# Nanobody mutations against a bacterial DUF520 family protein

The target is a bacterial DUF520 family protein: MPTFDIVSKYDIQEVENSVNMVTRDITNRYDFRGSDTTITFNKKEGSIKIESDSDMRISAVRDMLEKRAIGRSVALKTFKFNDIEKGSGMTVRQKVELQEGISKENAKKVNKMIKDREKNR

The starting nanobody, numbered sequentially like the target, is: QVQLVESGGGLVQAEGSLRLSCLVSGDTENAVLDGWYRQAPGKQREFVARIYTFGITNYADSVRGRFTISKDNSKKTLYLQMGSLQPEDTAVYYCRLKNDKSYWGQGTQVTVSS

In silico complex, binder last:
């Protein structure tokens, strides 16, 4: 089977769908009640910003984003999670840069991983 | 080129009410109306209320039950109905619009006298 090295753009709509699902998850979780927590997708710049009032909540939002993205076949390598930084006031934030380019070999690995997870239910 | 204008602040007696408005203008294609924050003298800016794109709201515990956030997308306006005001609510109130950056207005002063 021939192998190609191709660069592919991430699916903007599926990233947006994942972020929207995470936003709904935040509103449904009791441990986020009263917190200053958001997740925002900037389609034009190809980035996601997670903001919250604690590092622990940032990590929880990251976990939700990764789970939702897998469920929508968005490769986890699409996301480059930068270091958590101080925001204004008592907030913290994490910028997530969206990366282009998954080779067909890597796309096969991602598809197999998703398929294996469905089997292990 | 996004501009935010808060209005409706002022001096009010304790237990009184005020309604703040935030008019949004300019290019908001990638930005979402977020919510309200406040800053009292000598303190850090703190979260007050947020309304998500699907209409669910969230409030800081200190204002829950007393404040109500709402929006009118057709007017590009965010509102904060403040009831049962106490001297501790005295602050400059800011609305926020965000995407990868936060946009803030100049703020509107709310002063609650006893």
């Amino acid at each position: 089977m021939p192998t190609f090295d191709i660069v592919s753009k991430y699916d903007i709509q599926e990233v947006e769908n994942s972020v929207n699902m995470v936003t709904r998850d935040i509103t449904n979780r009791y441990d986020f009640r009263g917190s200053d927590t958001t997740i925002t997708f900037n389609k034009k710049e190809g980035s996601i910003k997670i903001e919250s009032d604690s590092d622990m909540r940032i990590s929880a939002v990251r976990d939700m984003l990764e789970k939702r993205a897998i469920g929508r076949s968005v490769a986890l390598k699409t996301f480059k999670f930068n270091d958590i930084e101080k925001g204004s006031g008592m907030t913290v934030r994490q910028k997530v840069e969206l990366q282009e380019g998954i080779s067909k070999e890597n796309a096969k690995k991602v598809n197999k991983m998703i398929k294996d997870r469905e089997k292990n239910r | 080129q996004v501009q935010l204008v808060e209005s409706g602040g002022g001096l009010v007696q304790a237990e009184g009410s005020l309604r703040l408005s935030c008019l949004v203008s300019g290019d908001t294609e990638n930005a979402v109306l977020d919510g309200w924050y406040r800053q009292a003298p000598g303190k850090q800016r703190e979260f007050v209320a947020r309304i998500y794109t699907f209409g669910i709201t969230n409030y800081a515990d200190s204002v829950r039950g007393r404040f109500t956030i709402s929006k009118d997308n057709s007017k590009k306006t965010l509102y904060l109905q403040m009831g049962s005001l106490q001297p501790e609510d005295t602050a400059v109130y800011y609305c926020r619009l965000k995407n990868d950056k936060s946009y803030w207005g100049q703020g509107t002063q709310v002063t609650v006298s006893s």

All structures and binding effects described here are computed, not measured.

## Design 1: threonine in place of Asn99

Threonine in place of Asn99, in CDR3, is predicted to impair binding severely. The asparagine only grazes target Thr40, and the mutant cannot be placed reliably. So light a contact does not explain the loss, though a β-branched residue may disturb the loop. The starting nanobody remains the running best.

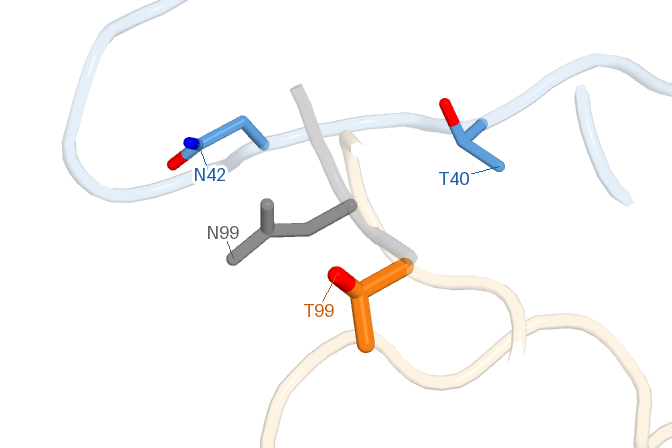
Threonine in place of Asn99 near target Thr40 and Asn42, with the old side chain gray, the new one orange and target residues blue. Each close-up shows one of several predicted models, with close polar atoms joined by dashes; a bond that most other predictions lack is treated as absent in the text.

## Design 2: glutamine in place of Lys98

With glutamine in place of Lys98, predicted affinity is essentially unchanged. This CDR3 lysine hydrogen-bonds to target Thr38 and forms a salt bridge with Glu51. Glutamine keeps the hydrogen bond and trades the bridge for packing against target Thr40, so the charge seems dispensable. The running best keeps lysine.

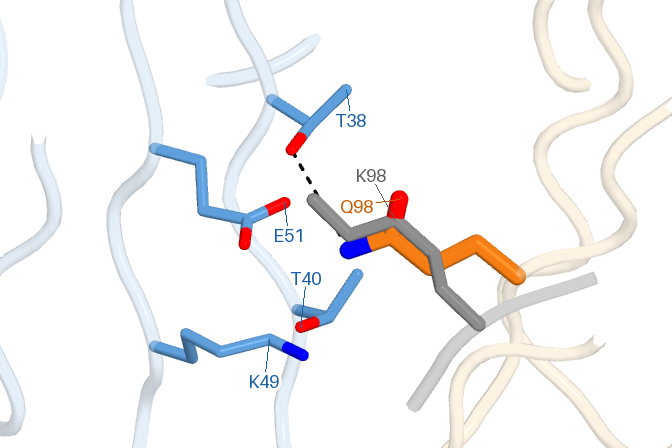
Glutamine in place of Lys98, with target Thr38, Thr40, Lys49 and Glu51.

## Design 3: aspartate in place of Phe54

Aspartate in place of Phe54 makes a far poorer predicted binder and is dropped. The CDR2 ring lies against Thr23, Arg24 and Thr27 on a target helix, whereas the mutant has no dependable binding mode. Even with an arginine nearby, a small carboxylate probably cannot replace that nonpolar cover.

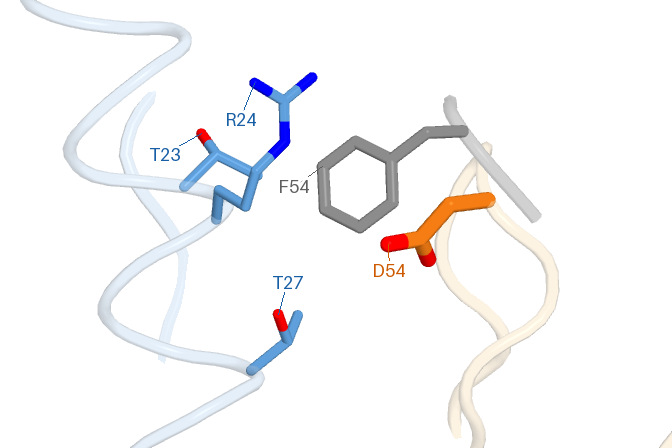
Aspartate in place of Phe54, with target Thr23, Arg24 and Thr27.

## Design 4: lysine in place of Tyr52

Lysine in place of Tyr52 is expected to hurt badly, so tyrosine stays. From CDR2, it rests on target Thr23 and Thr27 and hydrogen-bonds to the backbone of Thr37. The mutant's placement is uncertain; a flexible, charged chain presumably cannot stand in for a flat ring with a well-positioned hydroxyl.

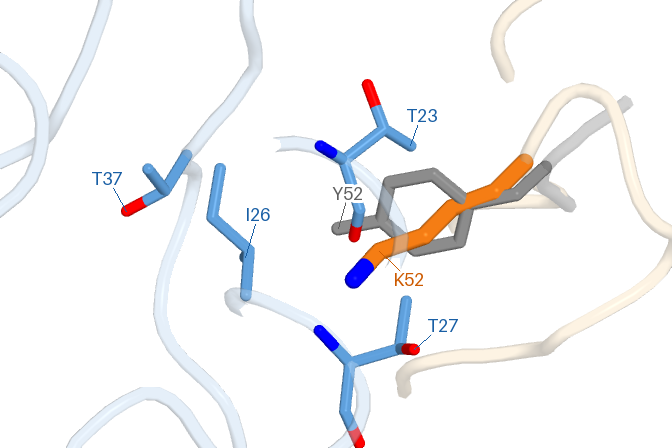
Lysine in place of Tyr52, laid onto the earlier design's pose, with target Thr23, Ile26, Thr27 and Thr37.

## Design 5: glutamate in place of Asp34, isoleucine in place of Arg96, aspartate in place of Asn99

Together, these mutations are predicted to destabilize the complex and are discarded. Binder Asp34 in CDR1 has no lasting contact and Asn99 very little, but Arg96 in CDR3 pairs with target Glu51. Isoleucine cannot make that salt bridge, yet with simultaneous changes and no trustworthy pose, the cause stays open.

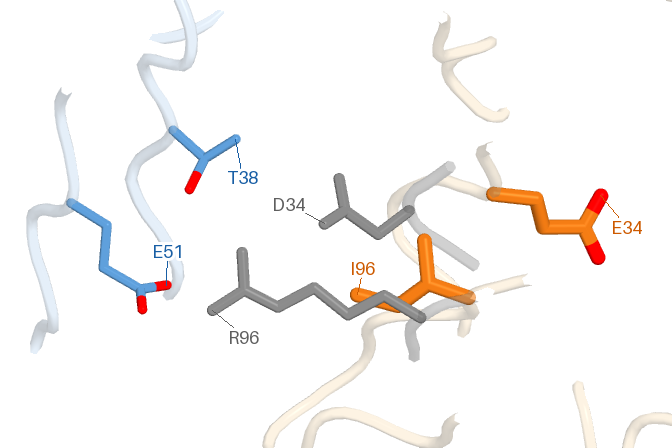
Isoleucine in place of Arg96 and glutamate in place of Asp34, with target Thr38 and Glu51.

## Design 6: tryptophan in place of Ile56 and Tyr59, arginine in place of Asp100

Predicted affinity falls steeply with this set, which is not kept. In CDR2, Ile56 leans on target Thr27 and Tyr59 brushes Gly34. Asp100 in CDR3 packs against and hydrogen-bonds to target Asn42, while its backbone bonds to Lys49. The mutant finds no convincing position. Added bulk or the charge reversal could be responsible.

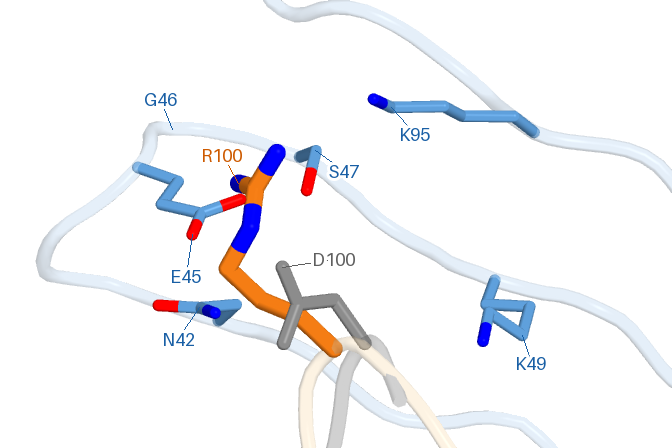
Arginine in place of Asp100, laid onto the earlier design's pose, with target Asn42, Glu45, Ser47 and Lys49.

## Design 7: glutamine in place of Arg50

Glutamine in place of Arg50 is predicted to destabilize the complex greatly, and arginine is retained. This CDR2 residue forms a salt bridge with target Asp36 and lies against Thr38. Without it, the docking becomes unreliable. Binder Tyr37 and Phe47 also close around target Asp36, and such an enclosed carboxylate probably needs its countercharge.

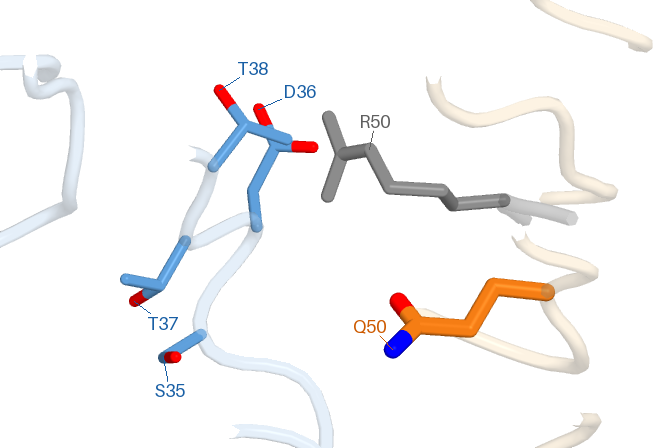
Glutamine in place of Arg50, with target Ser35, Asp36, Thr37 and Thr38.

## Design 8: leucine in place of Ile56

Leucine in place of Ile56 gives a better predicted binder, the new running best. Isoleucine reaches only target Thr27, while leucine also meets Arg24. Binder Phe54 shifts from target Arg24 to Asn20, and binder Asn58 gains a hydrogen bond to the backbone of target Phe32. Branching farther from the main chain seems to fit the helix surface better.

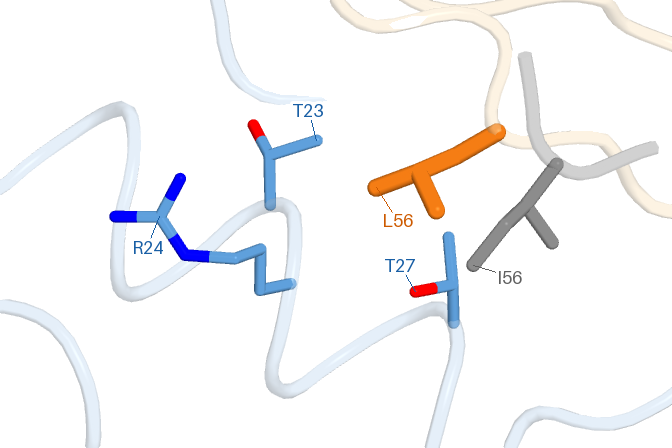
Leucine in place of Ile56, with target Thr23, Arg24 and Thr27.

## Design 9: tyrosine in place of Asp100

Predicted affinity rises with tyrosine in place of Asp100, which joins Leu56 in the running best. In the preceding model, the aspartate sits near the like charge of target Glu45. Tyrosine removes that pairing, stacks against target Asn42 and preserves the backbone bond to Lys49. Less repulsion and more packing plausibly outweigh the loss of binder Arg96's salt bridge to target Glu51.

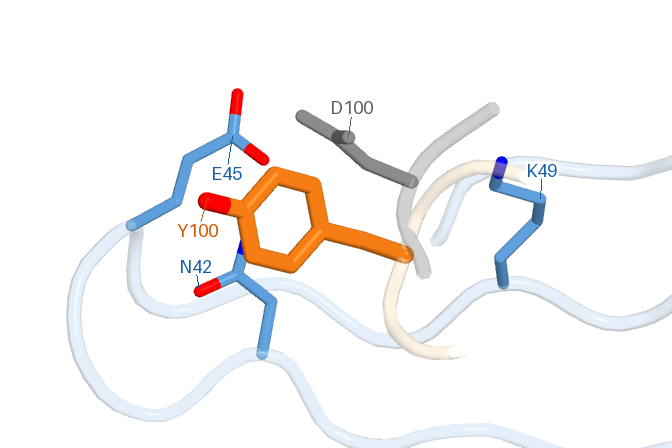
Tyrosine in place of Asp100, with target Asn42, Glu45 and Lys49.

## Design 10: glutamine in place of Val32 and Lys98, tyrosine in place of Leu33

This combination is predicted to improve binding and is carried forward whole. Val32 and Leu33 in CDR1 have no persistent target contact. Gln32 just reaches target Ile39, but Tyr33 spans helix and strand, lying against target Thr23, Thr38, Ile39 and Thr40 and hydrogen-bonding to Thr23 and the Ile39 backbone.

Binder Gln98 hydrogen-bonds to target Thr38 and Glu51 instead of forming a salt bridge, and Arg96 regains its own bridge, while Tyr52 and Asn58 lose bonds to the backbone of target Thr37 and Phe32, respectively. Tyr33 is the likeliest contributor, since Gln98 alone made no difference earlier, but it is never tested by itself.

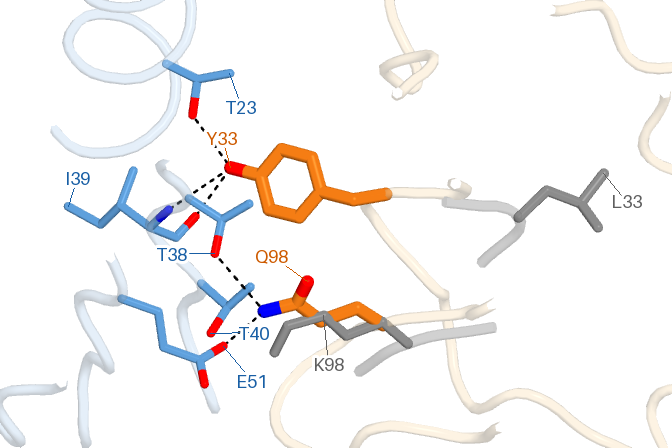
Glutamine in place of Lys98 and tyrosine in place of Leu33, with target Thr23, Thr38, Ile39, Thr40 and Glu51.

## Design 11: lysine in place of Arg50, tryptophan in place of Tyr52, leucine in place of Arg96

The result is a much poorer predicted binder, and the running best stands. The mutations disturb the residues paired with target Asp36 and Glu51 and the ring over Thr23 and Thr27, leaving no credible pose. Lysine is shorter than arginine, tryptophan bulkier than tyrosine and leucine uncharged; any of these might matter.

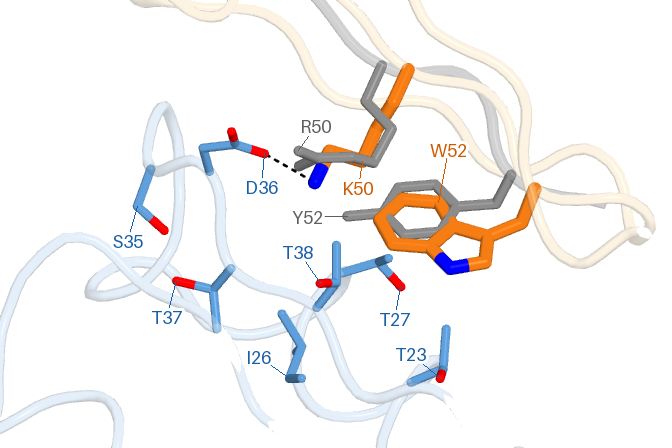
Tryptophan in place of Tyr52 and lysine in place of Arg50, with target Thr23, Thr27, Asp36 and Thr38.

## Design 12: threonine in place of Asn99

On the current background, threonine in place of Asn99 is expected to hurt and is set aside. The faint contact with target Thr40 disappears. Binder Gln32 gains a bond to the target Phe41 backbone, but Tyr33 loses its hold on target Thr23 and the Ile39 backbone. Asn99 may matter mainly by organizing the loops.

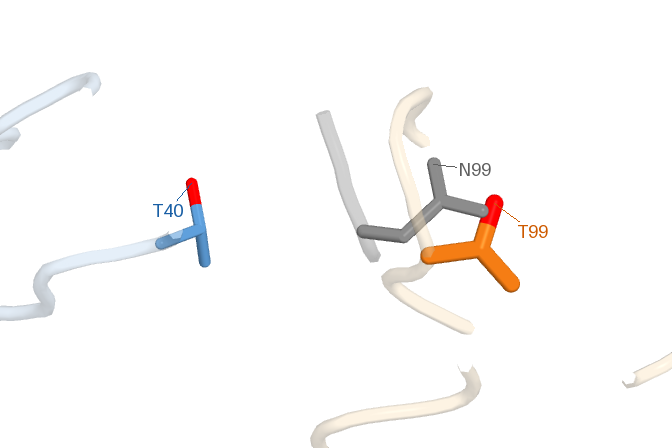
Threonine in place of Asn99, with target Thr40.

## Design 13: lysine in place of Phe54

With lysine in place of Phe54, predicted affinity falls sharply, so phenylalanine stays. The ring covers target Thr23 and Arg24, and the mutant cannot be docked with any certainty. Lysine might repel that arginine, but aspartate also fared badly here, making lost nonpolar packing the simpler explanation.

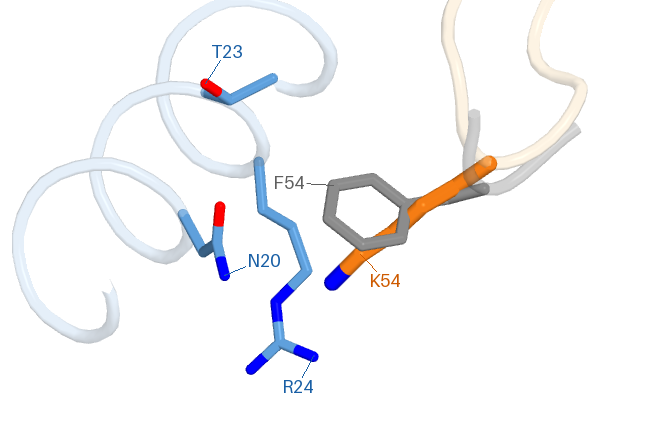
Lysine in place of Phe54, with target Asn20, Thr23 and Arg24.

## Design 14: alanine in place of Asn58

Alanine in place of Asn58 is predicted to impair binding and is not adopted. The CDR2 amide hydrogen-bonds to the backbone of Gly34 and Ser35 in a target loop, which a methyl group cannot do. Binder Tyr33 also loses target Thr23 and its bond to Ile39, suggesting that Asn58 helps position the wider interface.

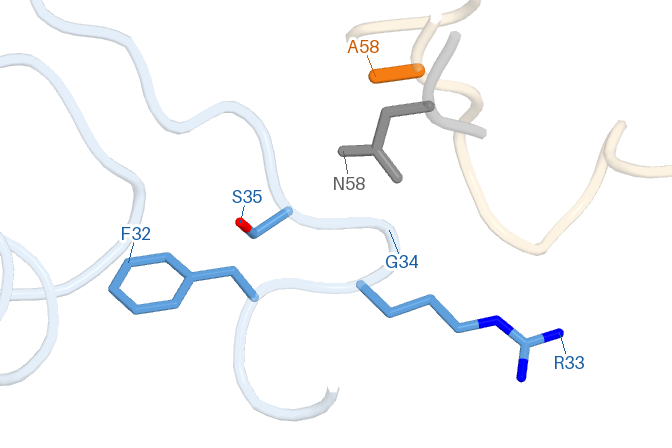
Alanine in place of Asn58, with target Phe32, Arg33, Gly34 and Ser35.

## Design 15: isoleucine in place of Thr57

Isoleucine in place of Thr57 yields a far poorer predicted binder, leaving the running best unchanged. Neither side chain at this CDR2 position stays in contact with the target. Binder Tyr33 again slips from target Thr23 and the Ile39 backbone, but the contacts do not show why, or why the penalty is so large.

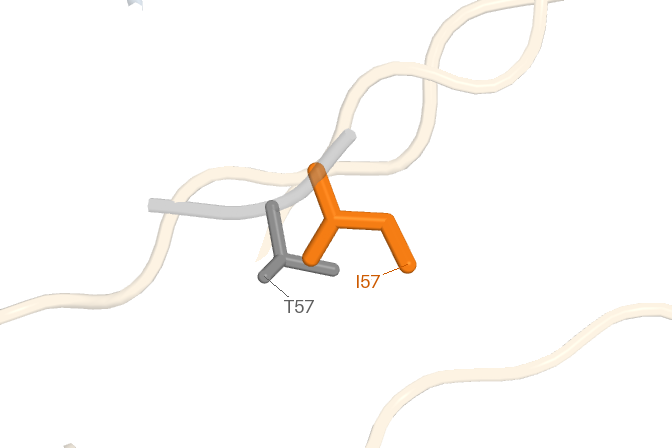
Isoleucine in place of Thr57, with no target residue close enough to draw.

## Design 16: arginine in place of Tyr100

Arginine in place of Tyr100 is expected to hurt greatly, and tyrosine is kept. Arginine still lies against target Asn42 but approaches Lys44, while binder Arg96 comes near target Lys49 and Tyr33 loses its hydrogen bonds. With target Lys44 beside Glu45, either charge at binder position 100 can meet repulsion, which may be why a neutral ring does best.

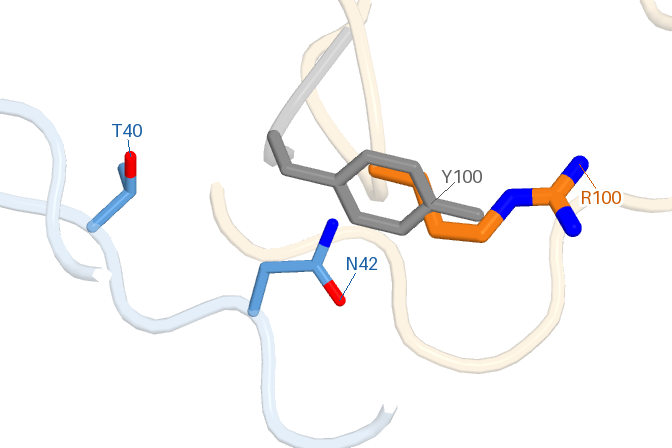
Arginine in place of Tyr100, with target Thr40 and Asn42.

## Design 17: asparagine in place of Gln32, methionine in place of Tyr33, lysine in place of Gln98

These mutations are predicted to destabilize the complex, and none is retained. Asn32 makes no stable contact, and Lys98 restores a salt bridge to target Glu51. Met33 still covers target Thr38 and Thr40 but gives up Thr23 and Ile39. Binder Tyr52 and Asn58 recover their lost bonds to the target backbone, apparently without compensating. This again points to Tyr33 without isolating it.

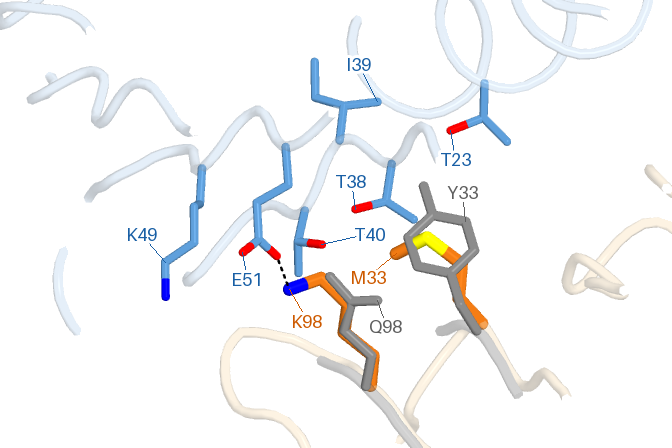
Methionine in place of Tyr33 and lysine in place of Gln98, with target Thr23, Thr38, Ile39, Thr40 and Glu51.

## Design 18: aspartate in place of Gly55 and Lys101, isoleucine in place of Thr57

Predicted affinity rises with this set, which becomes the running best. Binder positions 55 and 57 have no sustained target contact before or after. Asp101 in CDR3 lightly touches target Lys49, where an acid should be more welcome than lysine. Binder Tyr52 regains the target Thr37 backbone, Leu56 meets target Arg24 and Tyr100 reaches target Ser47, though Gln98 loses its bond to target Glu51.

Since Ile57 alone was predicted to hurt badly, the aspartates apparently offset it or change its effect. Their separate contributions are unknown.

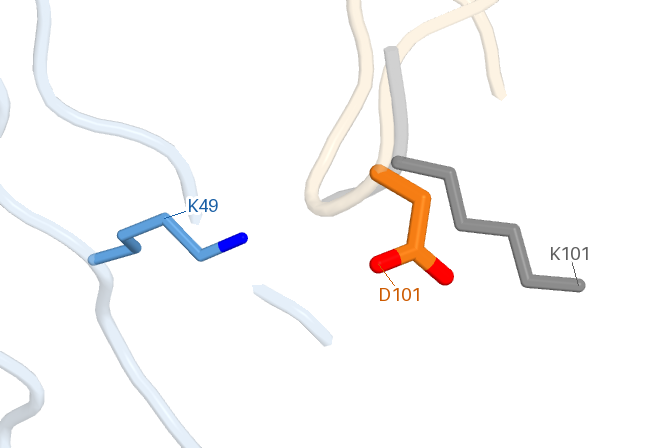
Aspartate in place of Lys101, with target Lys49.

## The final design and what the target wants

Design 18 is the best overall, a far better predicted binder than the start, with a confidently modelled interface. It carries Gln32, Tyr33, Asp55, Leu56, Ile57, Gln98, Tyr100 and Asp101.

Its sequence is: QVQLVESGGGLVQAEGSLRLSCLVSGDTENAQYDGWYRQAPGKQREFVARIYTFDLINYADSVRGRFTISKDNSKKTLYLQMGSLQPEDTAVYYCRLQNYDSYWGQGTQVTVSS

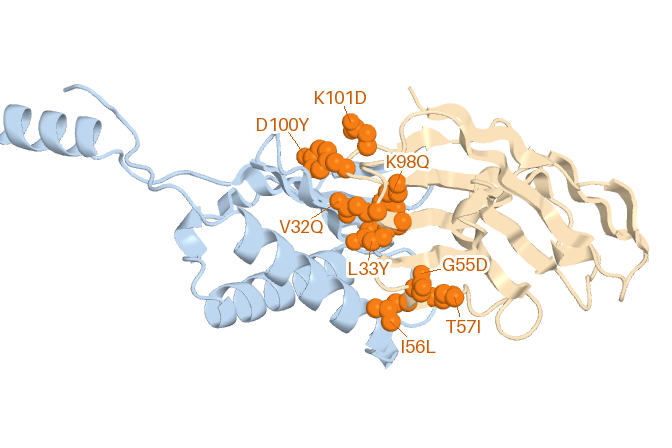
The final complex, with the target pale blue, the binder pale orange and side chains that differ from the start as orange spheres.

Over the target helix bearing Thr23, Arg24 and Thr27, the predictions favor aromatic and nonpolar cover from binder Tyr52, Phe54 and Leu56. In the neighboring target loop, they favor binder Arg50 paired with Asp36, flanked by framework Tyr37 and Phe47, and binder Asn58 bonding to the backbone of Gly34 and Ser35.

Along the target strands, they favor a neutral ring at binder position 100 against Asn42 and Lys49, and probably binder Tyr33 linking Ile39 to the helix. Binder position 98 accepts glutamine or lysine beside target Thr38. Binder Arg96 opposite target Glu51 looks worth keeping, though it is never changed alone.

The predictions argue against charge at binder positions 52, 54 and 100, against removing Arg50's charge or Asn58's amide, and against assuming that residues with little target contact, such as binder Asn99 and Thr57, are free to change.